# Minibinder variants against a Marinoscillum SiaC family protein

The target is the SiaC family regulatory phosphoprotein domain-containing protein from Marinoscillum.

Target sequence: MNAYSLHYPLLQELENRNLKVDGPLSINFLEKQSLLIIKGWSLKPELRICYSVILEEIQDHLAANEGITINFEYKIFNAFTTRFLFQTIKTLNAAVAQGKHITINWITEKYNTEIYEMGMDLQGLCDFDFRVNLANLTISPSMN

Starting binder sequence: MLFITFHDLRKALDRDLAARGFSKSDIIDIIREVRLAYMEGATEEELLEVAEEHAAKVREASQ

Modelled complex:
């Protein structure tokens, strides 16, 4: 299974907006820009397979390219996502040791202290530039 | 107990395990399991027990 098959934002084109804000996980791997973006809700069991594919694609990309930037903007996650995050850190630390250029941007909503603290703990384990940033306002919070 | 947040506990474990000679890769594996236990609601005492249990497993595997 290809990680790109889980692009929930592509579904926006098909309908009104009634299922996007609370549910989908968006995964975009912009290979020519060496940029991987993962954001949203990481709870569905099917994502386990997707995350193992993503790990393989990260390794393949690093074998052929100078580095990677990964943006994480999780709103919620669980145990299997935690295992993926730790394995990703190990993979990227090994890549840095081989001279690759790695950056992670961990983007946190200002009210989600658990996501923020998770970012701070992952940052402490990294041998590369791991940035913990506050998100710009998302679509959800400003719906008056 | 001894730590206010998981972040404080994680930093102390990182320092302790490094001083005991565990590699960075092994420390990450140990802290992963402690974090997973934390997410399941483990107490601080239980988290320290998880850390020691996994540290012992890692040490045996590296022999």
């Amino acid at each position: 299974m290809n990680a790109y098959s889980l692009h929930y934002p592509l579904l926006q084109e098909l309908e009104n907006r009634n299922l996007k804000v609370d549910g989908p996980l968006s995964i975009n791997f912009l290979e020519k820009q060496s940029l991987l973006i993962i954001k949203g809700w990481s709870l569905k069991p099917e994502l386990r397979i997707c995350y193992s594919v993503i790990l393989e694609e990260i390794q393949d990309h690093l074998a052929a390219n100078e580095g990677i930037t990964i943006n994480f903007e999780y709103k919620i996650f669980n145990a299997f996502t935690t295992r993926f995050l730790f394995q990703t850190i190990k993979t990227l630390n090994a890549a840095v040791a081989q001279g690759k250029h790695i950056t992670i941007n961990w983007i946190t909503e200002k009210y989600n202290t658990e996501i923020y603290e998770m970012g701070m703990d992952l940052q402490g384990l990294c041998d590369f530039d791991f940035r913990v940033n506050l998100a710009n306002l998302t679509i959800s919070p400003s719906m008056n | 107990m001894l730590f206010i947040t998981f972040h404080d506990l994680r930093k102390a474990l990182d320092r302790d395990l490094a001083a005991r000679g565990f590699s960075k890769s092994d420390i990450i594996d140990i802290i992963r399991e402690v974090r997973l236990a934390y997410m399941e609601g483990a107490t601080e005492e239980e988290l320290l027990e998880v850390a020691e249990e996994h540290a012992a497993k890692v040490r045996e595997a590296s022999q």

All structures and effects described here are computed predictions, and none has been confirmed by experiment.

## H7N

The H7N mutant, altered in the binder's first helix, is predicted to bind more tightly than the starting design. His7 lies against target Met120 and Asp121 and hydrogen bonds to the latter, whereas the smaller Asn7 makes a backbone hydrogen bond to Asp121.

Other binder residues adjust. Arg10 gives up its salt bridge to target Asp121 and settles against Gly124 and Leu125, Arg35 comes into contact with Asp121, and Lys24 loses a hydrogen bond to the target backbone at Leu125. The gain may come from this rearrangement as much as from the asparagine itself. The mutant becomes the working design.

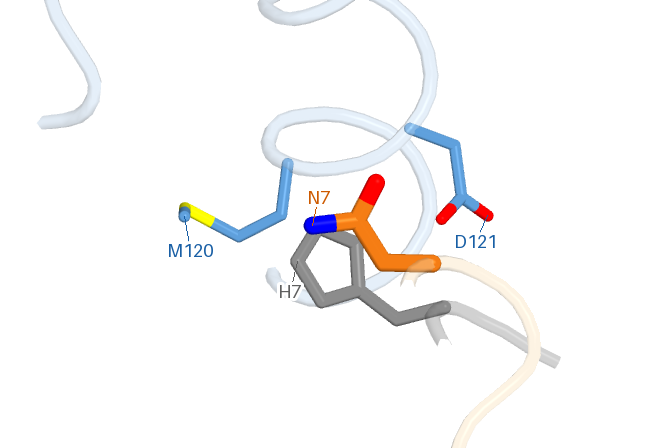
H7N beside target Met120 and Asp121, with the old side chain in gray, the new one in orange and target residues in blue. Only one of the repeated predictions is pictured each time, with dashes for its possible hydrogen bonds; a bond that most other predictions lack is treated as absent in the text.

## K24E

K24E, in the binder's second helix, ranks far lower than the working design. Lys24 rests against target Leu125 and forms a salt bridge with Asp127, in a target loop. With glutamate there, the binder cannot be placed reliably. A likely reason is that the charge reversal replaces an attraction to Asp127 with a repulsion. Lys24 is retained.

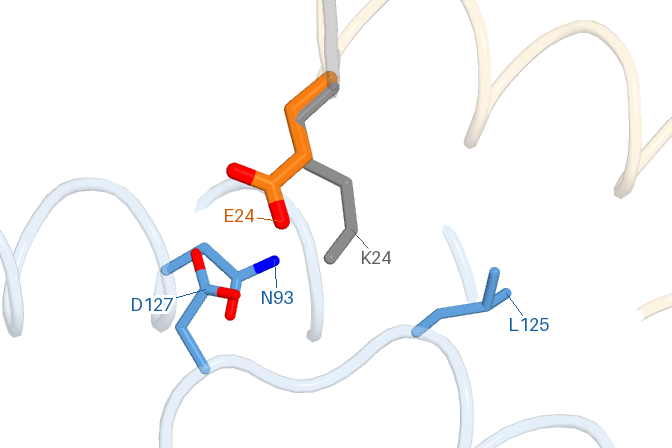
K24E laid onto the earlier design's pose, near target Asn93, Leu125 and Asp127.

## K24L

Predicted binding is also much weaker with K24L, which is discarded. Leucine could in principle keep a nonpolar contact with target Leu125, but it cannot pair with Asp127, and no dependable binding mode emerges. Since leucine is uncharged, the result suggests that losing the lysine is costly even without added repulsion.

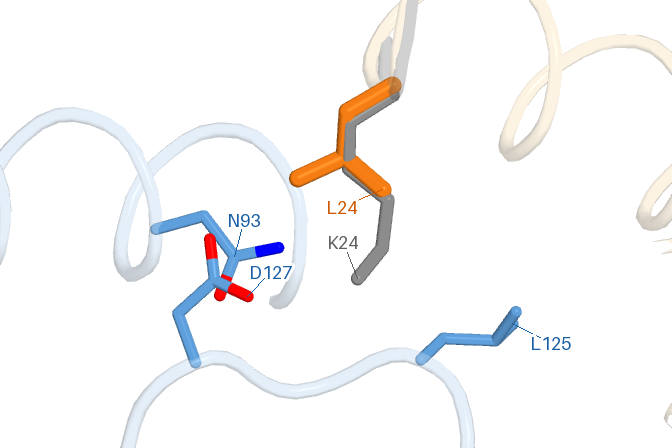
K24L superimposed on the earlier design's pose, with target Asn93, Leu125 and Asp127.

## R35L

The R35L mutant, changed further along the second helix, ranks far lower and is not kept. Binder Arg35 lies against target Phe86, Met118 and Asp121, and its charged tip forms a salt bridge with that aspartate. The mutant's position on the target is uncertain. Leucine would seem to suit the phenylalanine and methionine, so the missing polar link to Asp121 is a plausible cause.

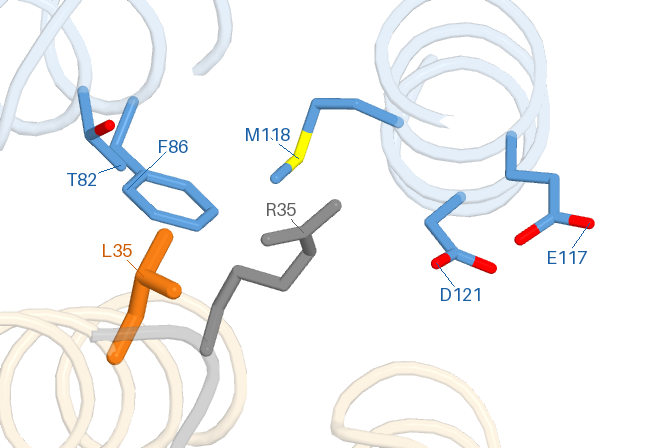
R35L among target Thr82, Phe86, Glu117, Met118 and Asp121.

## E40A

E40A, toward the end of the second helix, is predicted to bind much more weakly. Binder Glu40 has no persistent contact with the target, yet the alanine mutant yields no well-defined complex. The contacts do not explain this loss, and the working design keeps Glu40.

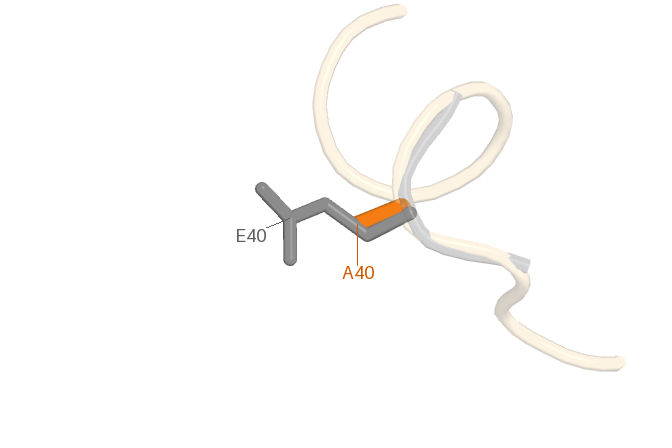
E40A laid onto the earlier design's pose, with no target residue close enough to draw.

## K24M

With K24M, the binder ranks far below the working design. Methionine approximates the length and flexibility of lysine and might cover target Leu125, but it offers no charge to Asp127. The complex again cannot be modelled with confidence. Together, the glutamate, leucine and methionine mutants point to the positive charge as the important feature of binder Lys24, which stays.

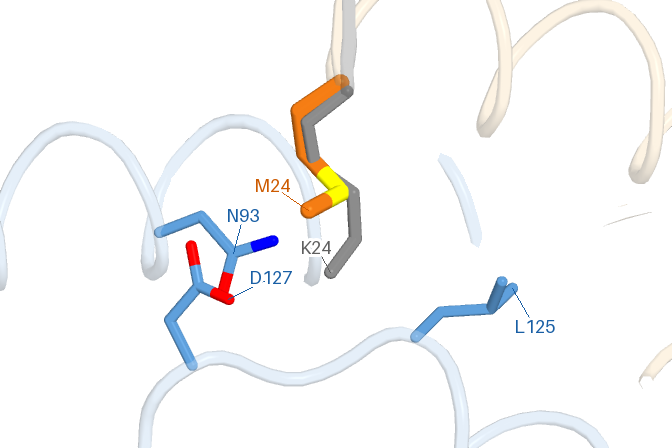
K24M placed on the earlier design's pose, alongside target Asn93, Leu125 and Asp127.

## R32P+R35H

The double mutation R32P+R35H greatly weakens predicted binding and is dropped. Binder Arg32 contacts target Arg83 and Phe86, with its charge close to the like charges of Arg83 and Lys90, while binder Arg35 pairs with target Asp121. No reliable pose is obtained for the mutant. Proline probably distorts the second helix, and the shorter, mostly neutral histidine is unlikely to preserve the salt bridge, but the two effects cannot be separated.

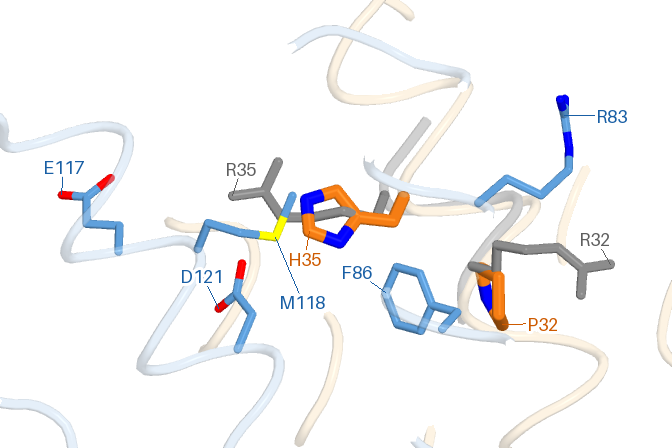
R32P+R35H with target Arg83, Phe86, Glu117, Met118 and Asp121.

## I4P

I4P, in the loop before the binder's first helix, ranks higher than the working design. Neither isoleucine nor proline makes lasting contact with the target, so direct interactions do not account for the gain. Proline restricts the backbone and may steady the approach to the helix, although this is conjecture. The working design now carries I4P+H7N.

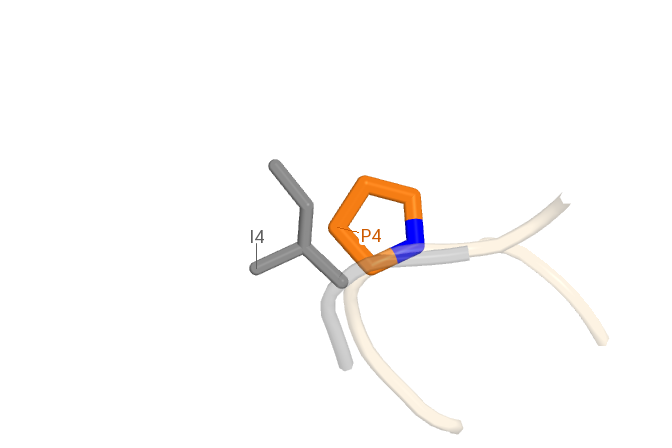
I4P, with no target residue near enough to be shown.

## D14M+K24L

Combining D14M with K24L gives a mutant that ranks far lower. Binder Asp14, in the first helix, only grazes target Gly124 and Leu125, whereas Lys24 supplies the salt bridge to target Asp127. The mutant has no trustworthy placement. K24L already causes a large loss alone, so it may be sufficient here, and D14M does not rescue it. Neither is adopted.

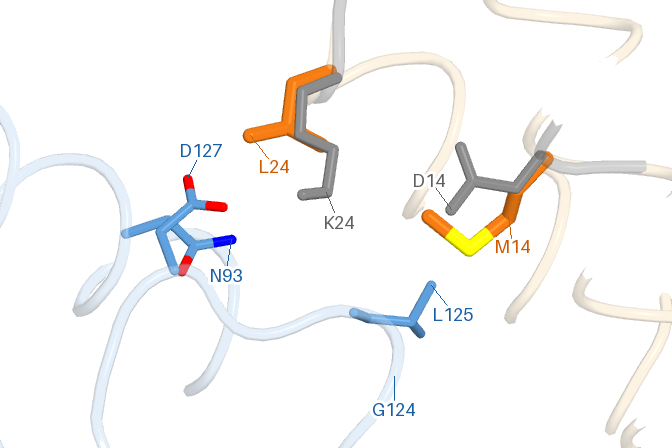
D14M+K24L laid onto the earlier design's pose, near target Asn93, Gly124, Leu125 and Asp127.

## V58I

V58I leaves predicted binding essentially unchanged. The position is in the binder's third helix, and neither side chain engages the target consistently. Elsewhere, the hydrogen bond from binder Tyr38 to target Glu117 disappears at no evident cost. The working design keeps Val58.

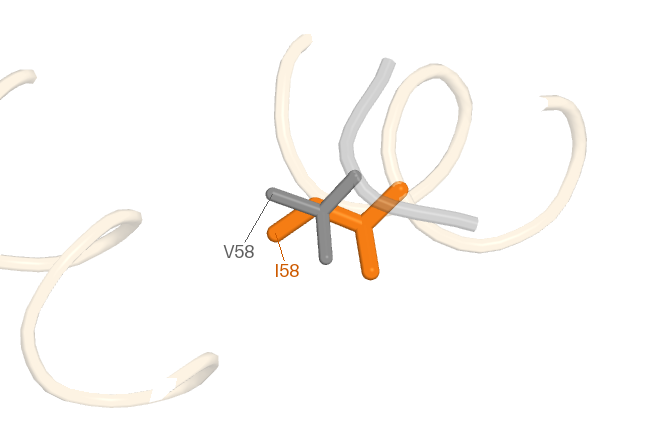
V58I, with no target residue within drawing distance.

## F6I

The first-helix mutant F6I is predicted to bind more weakly. Phe6 lies against target Asp121, while Ile6 touches target Glu117 instead. Binder Asn7 gains contact with Glu117 and hydrogen bonds to its backbone and to Asp121. However, binder Arg35 no longer packs against Asp121, and Tyr38 loses its hydrogen bond to Glu117.

The added hydrogen bonds evidently do not compensate. The aromatic ring may seat this helix better than the β-branched isoleucine does, and Phe6 is retained.

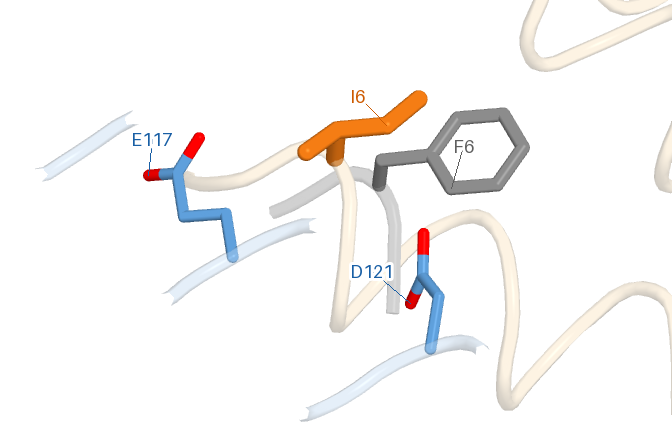
F6I next to target Glu117 and Asp121.

## R32M+R35Q

R32M+R35Q ranks about level with the working design and is not carried forward. Binder Met32 keeps the contacts with target Arg83 and Phe86 without bringing a positive charge near Arg83 and Lys90. Binder Gln35 still lies against target Phe86 and Met118, and a hydrogen bond to Asp121 replaces the salt bridge. Binder Arg10 gains a hydrogen bond to the Asp121 backbone, while Tyr38 loses its bond to target Glu117.

Relief of repulsion at position 32 may offset a weaker link at 35, or both mutations may be nearly neutral. The contrast with R35L suggests that position 35 needs a polar group able to reach Asp121.

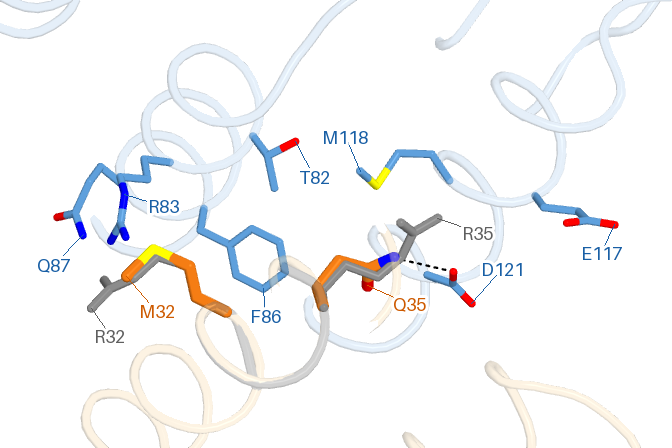
R32M+R35Q with target Thr82, Arg83, Phe86, Gln87, Glu117, Met118 and Asp121.

## I28M

A large fall in rank follows I28M, in the second helix. Binder Ile28 sits against target Phe86, Lys90 and Leu125. Met28 keeps the latter two but touches target Ile89 in place of Phe86, and binder Asp29 loses its packing against Lys90. Hydrophobicity alone appears insufficient: this site may require the compact, branched shape of isoleucine, which remains in the working design.

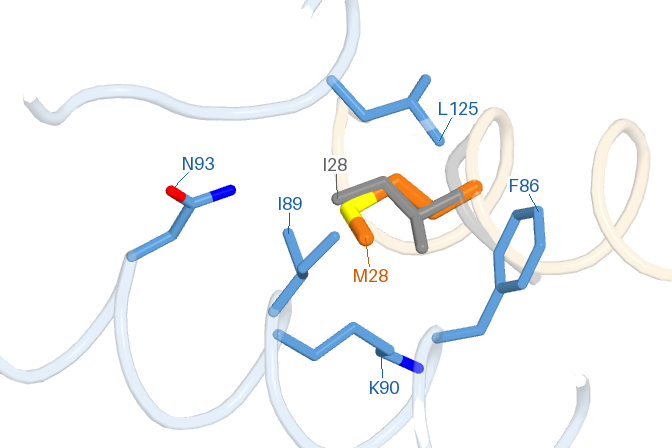
I28M among target Phe86, Ile89, Lys90, Asn93 and Leu125.

## F6L+K24L

The F6L+K24L mutant is expected to bind far more weakly and is set aside. It removes both the binder's aromatic ring beside target Asp121 and its salt bridge to Asp127, and its pose is unresolved. The result matches those of the other mutants lacking Lys24, so it says little about leucine at position 6.

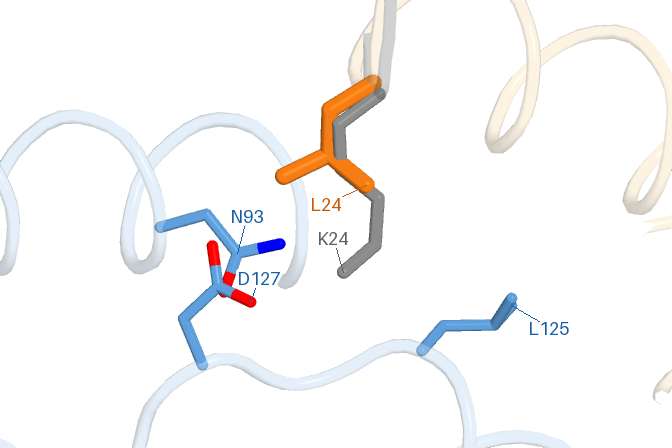
The K24L mutation of this pair on the earlier design's pose, with target Asn93, Leu125 and Asp127.

## I28S+Y38N

I28S+Y38N, with both mutations in the second helix, ranks much lower. No convincing complex is predicted. Serine is probably too small and polar to replace binder Ile28 against target Phe86, Lys90 and Leu125, and asparagine may fall short of target Glu117, which Tyr38 reaches. The sensitivity seen with I28M makes position 28 a suspect, but neither mutation is tested alone. Both are discarded.

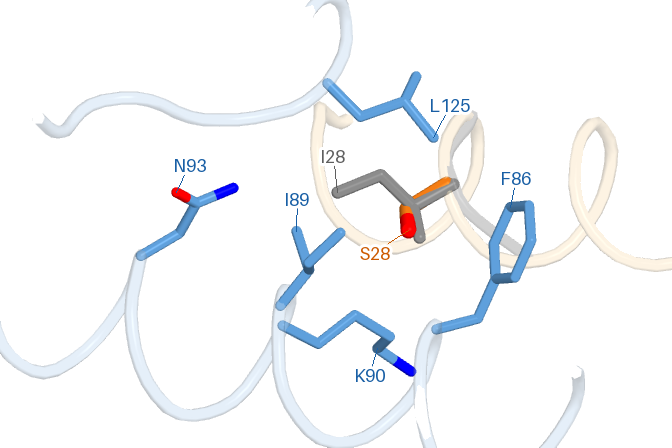
The I28S mutation of this pair on the earlier design's pose, with target Phe86, Ile89, Lys90, Asn93 and Leu125.

## R32L+H54Q

With R32L+H54Q, the binder is predicted to bind more tightly. Leu32 preserves the arginine's contacts with target Arg83 and Phe86, adds one with Thr82, and removes the positive charge near Arg83 and Lys90. Binder position 54, in the third helix, has no stable contact with the target as either histidine or glutamine.

Nonpolar packing without repulsion is a reasonable explanation, although a contribution from H54Q cannot be excluded. Both mutations join the working design.

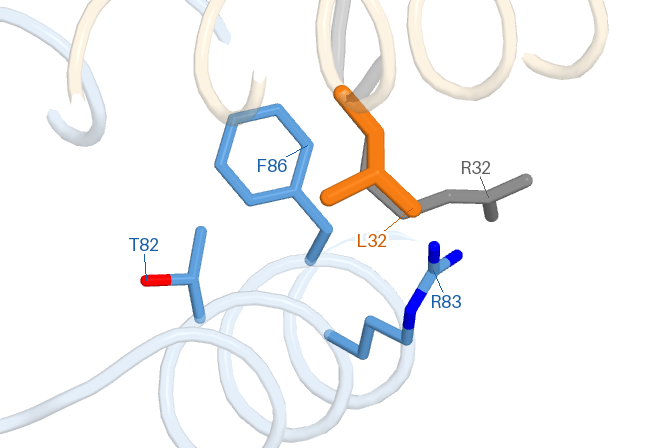
The R32L mutation of this pair beside target Thr82, Arg83 and Phe86.

## L32Y+Y38K

L32Y+Y38K ranks far lower than the updated working design and is not adopted. Binder Tyr32 touches the same target residues as leucine (Thr82, Arg83 and Phe86), while Lys38 only brushes target Glu117, losing the packing and hydrogen bond of Tyr38. Also lost are the backbone hydrogen bond from binder Asn7 to target Asp121, the bond from binder Arg10 to the target Gly124 backbone, and the salt bridge from binder Glu33 to target Arg83.

Losses across both helices suggest a shift in how the binder sits. The added bulk at 32, the missing ring at 38, or both could be responsible.

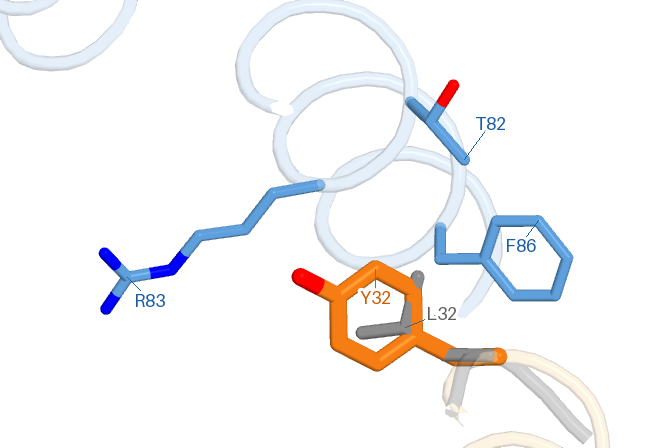
The L32Y mutation of this pair beside target Thr82, Arg83 and Phe86.

## I4P+H7N+R32L+H54Q

The best design of the series carries I4P+H7N+R32L+H54Q. It ranks far higher than the starting design, and its interface is predicted with confidence.

Final binder sequence: MLFPTFNDLRKALDRDLAARGFSKSDIIDIILEVRLAYMEGATEEELLEVAEEQAAKVREASQ

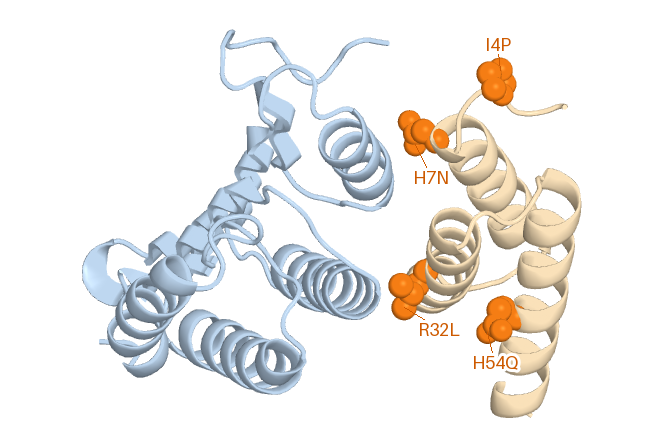
The whole final complex, with the target in pale blue, the binder in pale orange and side chains that differ from the start as orange spheres.

## What the predictions favor

The predictions favor a binder whose second helix presents a nonpolar face to the target surface around Phe86 and Leu125. Binder Ile28 and Ile31 contact both residues, and Leu32, Leu36 and Met39 extend that face past target Thr82 toward Phe77. Position 28 does best as isoleucine. At 32, beside the target's Arg83 and Lys90, an uncharged aliphatic side chain appears suitable, though the evidence comes only from double mutants.

Around this face, the modelled interface relies on complementary charges. Binder position 24 favors lysine opposite target Asp127, and position 35 favors a long polar side chain that covers target Phe86 and Met118 while bonding to Asp121. Binder Asp29 and Glu33 pair with target Lys90 and Arg83, although they, like positions 31, 36 and 39, are not varied. The hydrogen bond from binder Tyr38 to target Glu117 seems dispensable, but both double mutants that replace the tyrosine rank far lower. In the first helix, Phe6 and Asn7 are preferred beside target Asp121, with Pro4 in the preceding loop.

The predictions argue against removing the positive charge at 24, reshaping the side chain at 28, and placing leucine at 35 or isoleucine at 6. Proline and tyrosine at 32 are also suspect. Positions without target contacts deserve care as well, since replacing binder Glu40 with alanine sharply weakens predicted binding.